# A nanobody against a basic surface of RNA 2',3'-cyclic phosphodiesterase

An arginine on a surface loop stands out at this site, because two of the nanobody's binding loops meet it at once. The target is an RNA 2',3'-cyclic phosphodiesterase from Paraliobacillus, and the binder is a 126-residue nanobody, numbered sequentially along its chain. All structures and effects on binding described here come from computation, not experiment.

Target sequence: MEQAHYFFAIPLASDVKSWLYDCQQKLQDKGLTYKQWVGIDDFHITLKFLGATSDMTKQQLIDEVKQIETPAPFQLKLGNFGWFGLSDKPRVAWIGVEKSLELVQLQQQIDKTTEQYGFKKENRPYRPHITLGKRWLGSEAVKSELESLERQISEPITIEVDRFVLYRIYPNNTPKYQKVSEFKL

Starting nanobody: EVQLQASGGGLVQAGGSLRLSCAASGRTISTYANAWFRQAPGKEREFVTAISWNGGSTSYTDSVKGRFTISRDNAKNTVYLEMNSLKPEDTAVYYCATAEPYDEQDYREKIDFDYWGQGTQVTVSS

Folding the sequences together gives this model.
Amino acid sequence: MEQAHYFFAIPLASDVKSWLYDCQQKLQDKGLTYKQWVGIDDFHITLKFLGATSDMTKQQLIDEVKQIETPAPFQLKLGNFGWFGLSDKPRVAWIGVEKSLELVQLQQQIDKTTEQYGFKKENRPYRPHITLGKRWLGSEAVKSELESLERQISEPITIEVDRFVLYRIYPNNTPKYQKVSEFKL
Amino acid sequence: EVQLQASGGGLVQAGGSLRLSCAASGRTISTYANAWFRQAPGKEREFVTAISWNGGSTSYTDSVKGRFTISRDNAKNTVYLEMNSLKPEDTAVYYCATAEPYDEQDYREKIDFDYWGQGTQVTVSS
């Protein structure tokens, strides 16, 4: 029996989403090919993946997260193009997100809170980013294109963070992510 | 840079057991997703099993559920595949694979993994 899947994330304003969409077009113009390109309405900065979660646990988390101590609203720089994986198989293409003190504090509070409900804590460094595409389908001869994109997408933009969201995943929908709850800082 | 060395294969009679090992070097894989795939002669490499980066979940292809167990020993930087109740249809070259996960999705497709071992042959005689 399939349970609903959830994650906590920072949502992005429409002008930021448009900028990210333009970044995707630059990647595609260079010939980068991915099985999954993130839809314009689905761009986000992940704070914590939960995965399969019962309705009761989801509601308990919403109630508890409303009570946690969070930083005041803060700014983040978004900037450079990068990838995870190999330079001849860049599995995930992304836009970098500044690892600010406030962002880390927020992520840590959510991680700590979700642990109380059985979701294992992260034991890896948090690497904030905005995924543009994943599951590489292009050729191994892509290194020069990646280097060109690093130069082309290098100037940061600044966004305001004043809230975060619990998203439910509908894998067959467009958009895939539905806001279930919103939490103001 | 991660290098993977799979070992422990061999010839075994139907109903027997084997334990495969996949030793990693270059980097610690304790925060990676780890998987075993297999390739029978003339067939595509297929998913067998995977373990999540924190060890919190495992998945298995239907044909091996209840017979195979994936595990990881972080101190030895090694992933294992315990294979019990082996059948002739389990005959294949077994490959271990790993990737640093960046999204919380099932890691089951070949394109989900960056690093691959050279494989170890398992032959199950009838």

That arginine is target R124, touched by the binder's T31 in CDR1 and P101 in CDR3. The target also offers basic K35, R91, R127, K134 and R135, which pair with acidic CDR3 side chains, and nonpolar F49, F84 and L86. Every substitution is in the binder, and each trial is made on, and compared with, the best design so far.

## CDR3 and the target's arginines

Trial 1, E100D+F113Q, makes the modelled interface deteriorate sharply. E100 had a salt bridge to target R127 and a backbone hydrogen bond to R91, while F113 bonded through its backbone to target K89. A shorter aspartate may not reach R127, but the variant has no reliable pose to test this against.

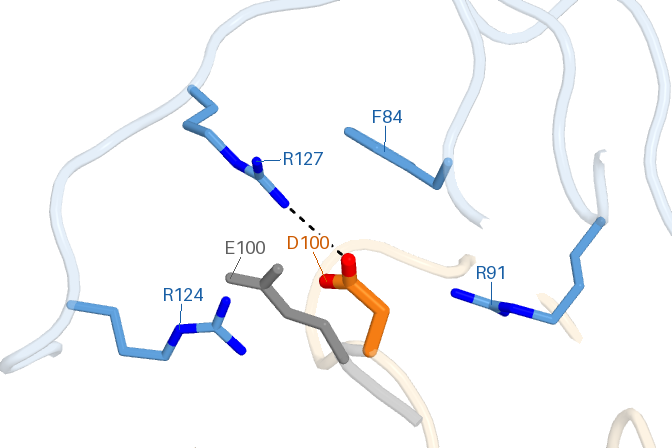
E100D near target F84, R91, R124 and R127, with the old side chain gray, the new one orange and target residues blue. These views use one predicted model apiece and draw its polar contacts as dashes; only those that persist from model to model count as bonds in the text.

In trial 2, E109D+I111G leaves predicted affinity about the same. D109 keeps the salt bridge to target K35 but now only rests against R135, which G111 merely grazes. Binder D112 adds packing on R135, and D103 loses its salt bridge to target K134. The changes may roughly cancel, and the starting design is kept.

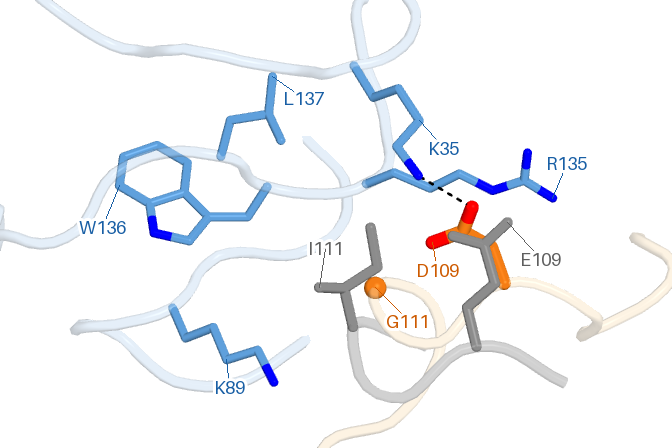
E109D and I111G near target K35, R135 and W136.

## The CDR3 acids and the flanking loops

Trial 3, W53R+D103E+E104I+Y115K, comes out far behind in the prediction. W53 only brushed target K121 and E122, but D103 paired with K134, E104 lay against F49 and Y115 against L86. Adding two positive charges and removing an acid plausibly suits this basic surface poorly, though no dependable pose emerges.

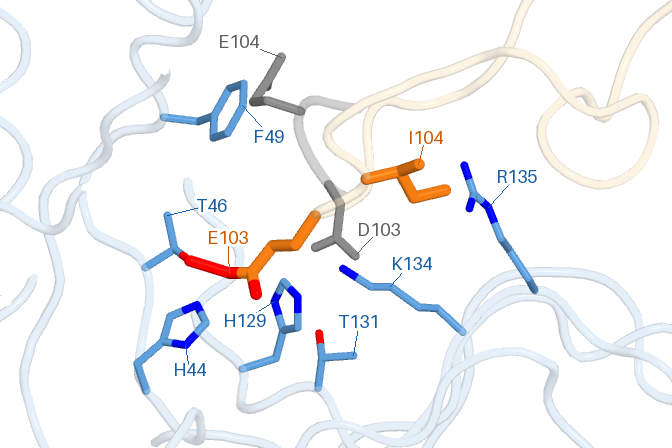
D103E and E104I near target F49, H129, T131 and K134.

With N54S+E104D+Y107V+D112Y, trial 4 underperforms badly in silico. N54 had contacted target K120, E104 touched F49, Y107 skimmed R91 and D112 formed a salt bridge with R135. Tyrosine cannot replace that charge pair, but with four changes and no trustworthy pose, the cause remains open.

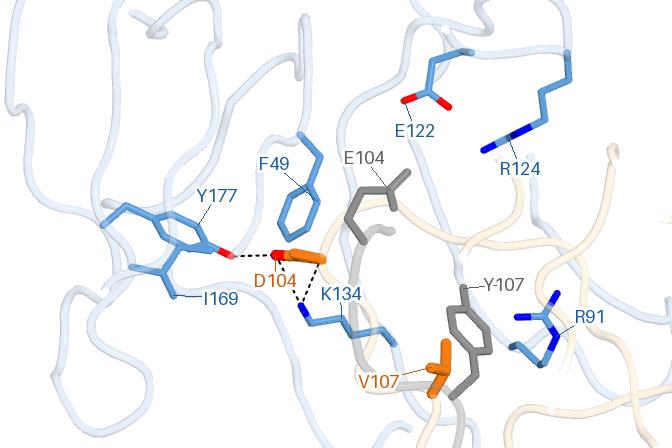
E104D and Y107V near target F49, R91 and R124.

Predicted affinity decreases steeply in trial 5, G56D+D114T. G56 had no stable contact, whereas D114 lay against target L86 and R91 and formed a salt bridge with the arginine. Losing that charge is one likely cost, and losing glycine's flexibility in CDR2 could be another. The variant cannot be placed with confidence.

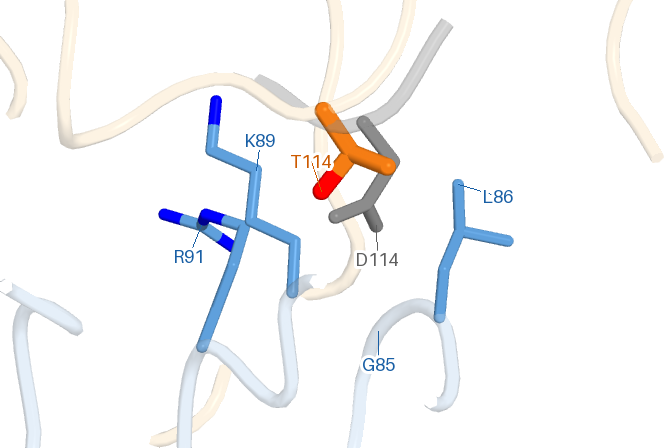
D114T near target L86, K89 and R91.

Trial 6, T31I+D106Y, is predicted to bind much more weakly and lacks a reliable pose. T31 sat against target N123 and R124, and D106 made a backbone hydrogen bond to R135. Both replacements are larger and less polar, which may disturb the fit against these polar partners.

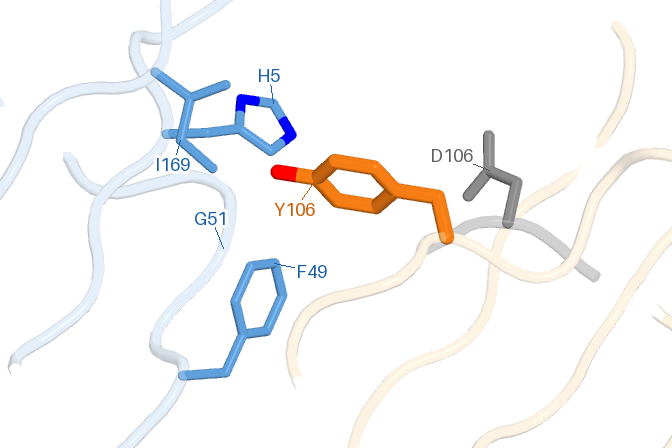
D106Y near target H5, F49 and I169.

The modelled interface also deteriorates greatly in trial 7, T31F+P101T+F113L+D114S. The original residues met the target at N123 and R124 (T31), R124 (P101), K89 (F113), and L86 and R91 (D114). Position 31 again grows and position 114 again loses its charge, but without a credible pose neither can be singled out.

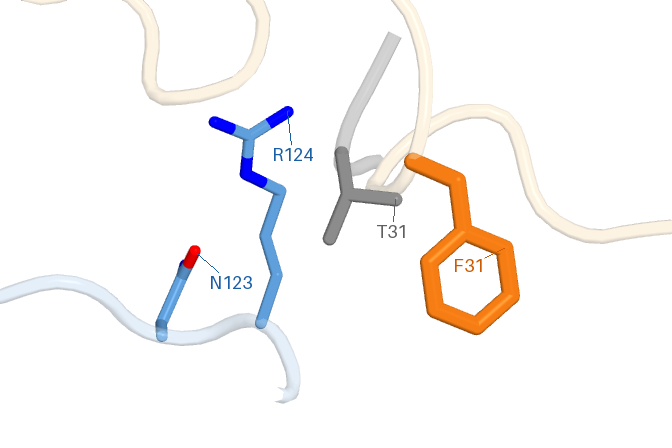
T31F near target N123 and R124, with the variant laid onto the earlier design's pose.

Trial 8, E100K+Y102Q, falls far behind in the prediction. Lysine puts a positive charge where E100 paired with target R127, and glutamine removes the ring that lay on target F84. Repulsion and lost aromatic packing are both reasonable inferences, although the new pose is too uncertain to show either.

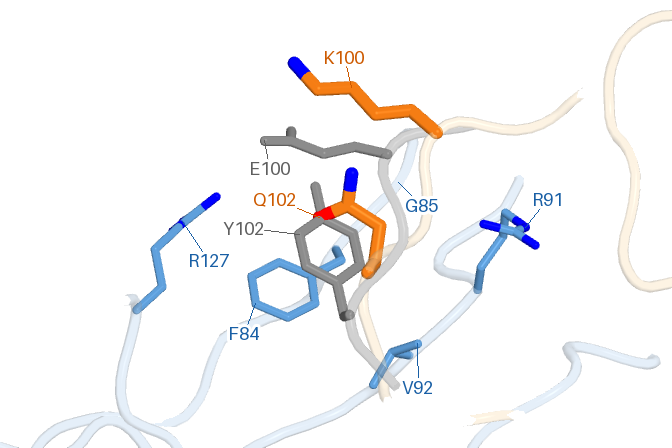
E100K and Y102Q near target F84, R91 and R127.

## Around the target loop at E122 to R124

In trial 9, W53Y+P101T+E109D+I111G, the modelled interface improves greatly. Where tryptophan made only glancing contact, Y53 hydrogen-bonds to target E122 and lies against E122 and R124, as suits a smaller ring tipped with a hydroxyl. T101 retains proline's backbone bond to R124. Binder T31 gains its own backbone bond to R124, and Y102 now also rests on target R124 and R127. In exchange, the links from binder D103, D106 and F113 to target K134, R135 and K89, respectively, are lost.

D109 and G111 behave much as in trial 2, where they made little difference. That points to W53Y, P101T or their combination, without separating them. All four substitutions are carried forward.

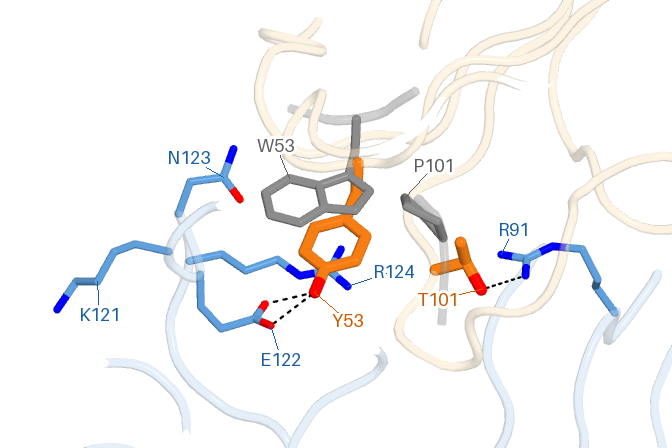
W53Y and P101T near target E122, N123 and R124.

Trial 10, G55I+Y102R+E104R+D112E, underperforms heavily in silico. Y102 had rested on target F84, R124 and R127, and E104, in the updated design, formed a salt bridge with R124. Arginines at both positions would face like charges. G55 had grazed target K120 and D112 had paired with R135, and with no dependable pose those changes cannot be cleared either.

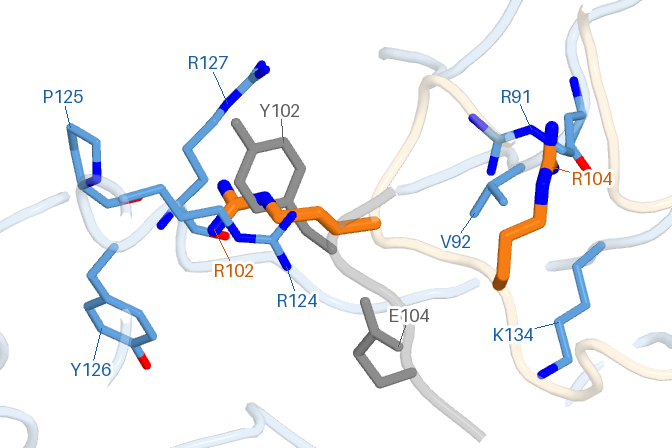
Y102R and E104R near target R91, R124 and R127, with the variant laid onto the earlier design's pose.

For trial 11, A99P+E104D, predicted affinity decreases sharply and no reliable pose is found. A99 scarcely touched target R91, but proline could distort the base of CDR3. Aspartate also shortens the side chain that reached target F49 and R124, so the two effects are confounded.

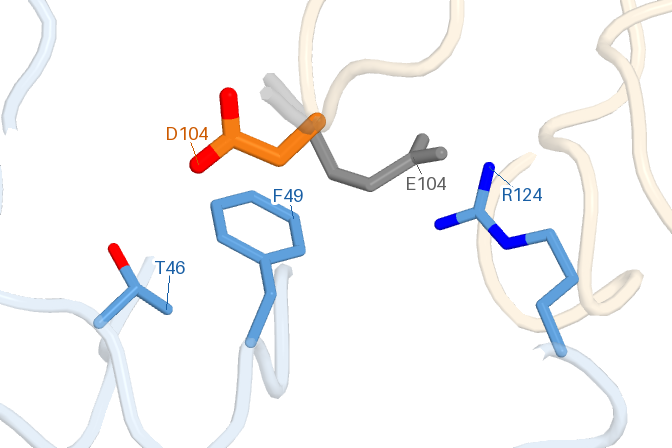
E104D near target T46, F49 and R124.

Trial 12, S30Y+Y53V, is predicted to bind far more weakly. S30 made a backbone hydrogen bond to target N123, where a bulky tyrosine may not fit. Valine has neither the hydroxyl nor the ring that Y53 used on target E122 and R124. Both explanations are tentative because the pose is uncertain.

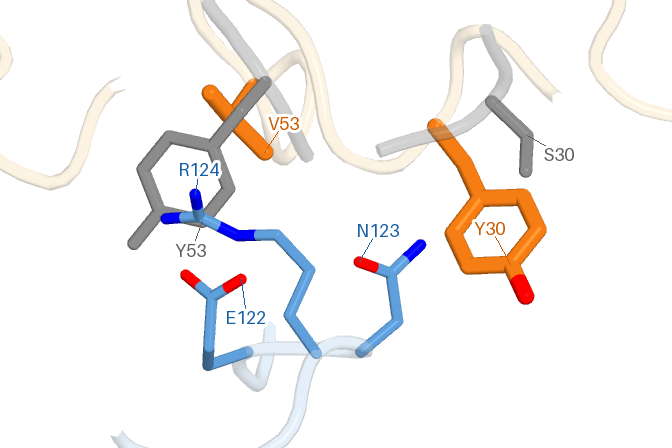
S30Y and Y53V near target E122, N123 and R124.

## The target's strands and the edge of CDR2

Trial 13, E104D+R108G, comes out ahead in the prediction. D104 stays against target F49 but gives up the salt bridge to R124. R108 had no stable contact, and G108 just brushes target R135. These contacts do not explain the gain, though removing a positive charge near a basic surface, or loosening the loop, might help. E104D is evidently tolerated here, which casts suspicion on A99P in trial 11, unless R108G compensates for it. Both substitutions are carried forward.

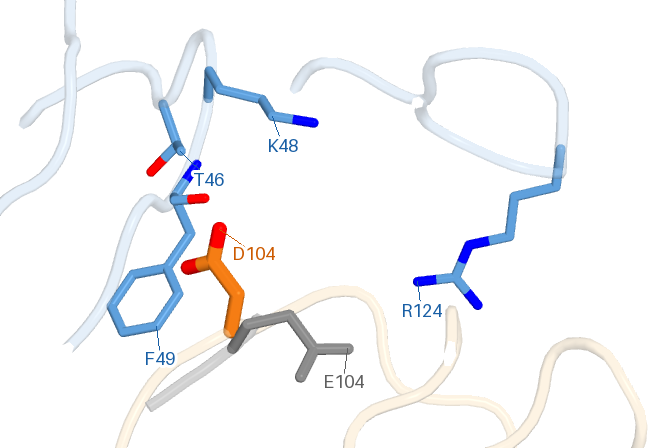
E104D near target T46, K48, F49 and R124.

With G56T+Y102R in trial 14, the modelled interface deteriorates markedly. R102 keeps tyrosine's contacts with target F84, R124 and R127 and adds a hydrogen bond to the backbone of P125, but its charge sits close to both arginines. Repulsion probably outweighs the new bond. T56 may contribute too: it grazes target L50 where glycine grazed K120. Binder D114 also loses its packing on target L86.

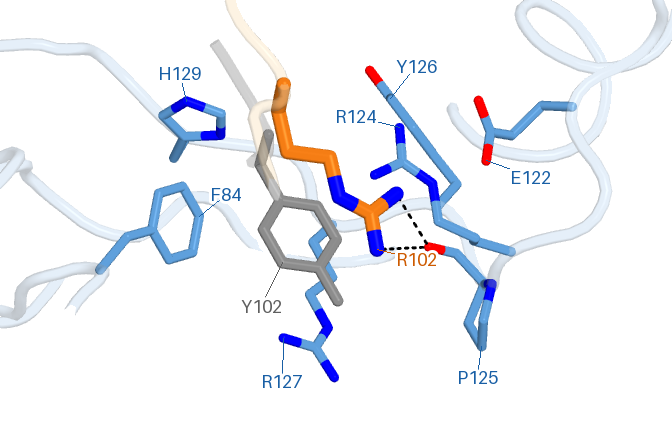
Y102R near target F84, R124, P125 and R127.

Trial 15, G56L+Y115W, underperforms by a wide margin in silico. L56 gains packing on target F119 and W115 stays on L86, while binder D114 again slips off L86. The contacts hardly account for so large a drop. Every replacement of G56 has accompanied a large loss, hinting that CDR2 needs glycine's backbone freedom, although none was tried alone.

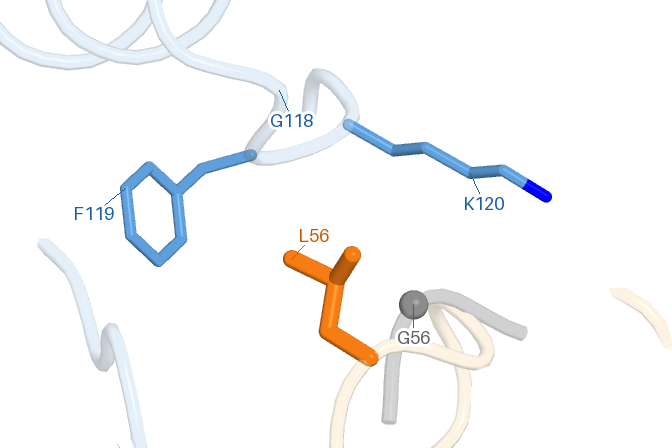
G56L near target G118, F119 and K120.

In trial 16, D103E+G111S, predicted affinity decreases. D103 by now hydrogen-bonds to target H129 and T131, and E103 keeps both bonds while adding contact with V92. S111 rests on target R135, which glycine only skimmed, but binder Y115 loses its packing on L86. The larger side chains may shift CDR3 enough to cost more than they add.

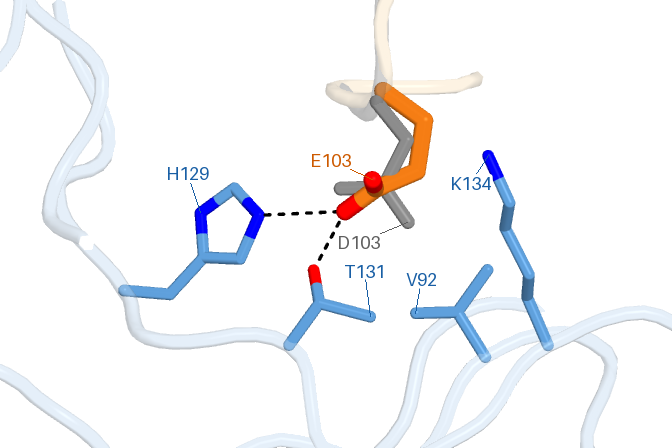
D103E near target V92, H129, T131 and K134.

## The whole interface

The best design overall comes from trial 13 and carries W53Y+P101T+E104D+R108G+E109D+I111G. It far outperforms the starting nanobody in silico, and its interface is modelled with confidence.

Final nanobody: EVQLQASGGGLVQAGGSLRLSCAASGRTISTYANAWFRQAPGKEREFVTAISYNGGSTSYTDSVKGRFTISRDNAKNTVYLEMNSLKPEDTAVYYCATAETYDDQDYGDKGDFDYWGQGTQVTVSS

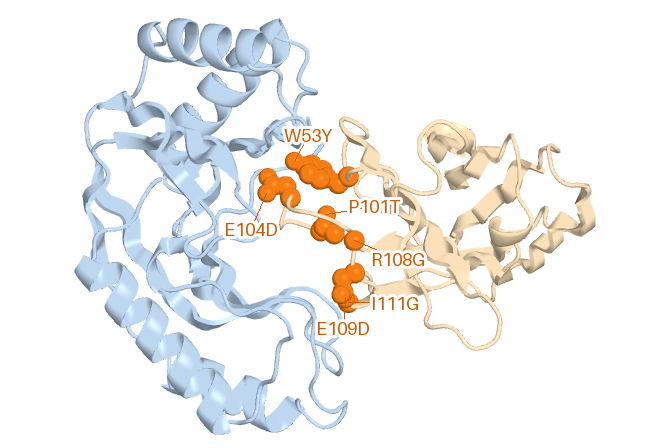
The final complex, with the target pale blue, the binder pale orange and side chains that differ from the start shown as orange spheres.

The predictions favor a binder that closely surrounds the target loop from E122 to R124. Binder Y53 supplies a ring and a hydroxyl, while small polar residues at 30, 31 and 101 make backbone hydrogen bonds. A neutral aromatic at binder 102 suits the pocket formed by target F84, R124 and R127.

Elsewhere they favor short acids. Binder D103 hydrogen-bonds to target H129 and T131, and D109, D112 and D114 pair with target K35, R135 and R91, respectively. Binder D104 and Q105 cover target F49, while D114 and Y115 cover L86.

The predictions argue against positive charge at binder 100, 102 or 104, removing the acids at 112 or 114, bulk at 30 or 31, proline at 99 and replacing G56. Each of these changes came with others, so these cautions are inferences from combined substitutions.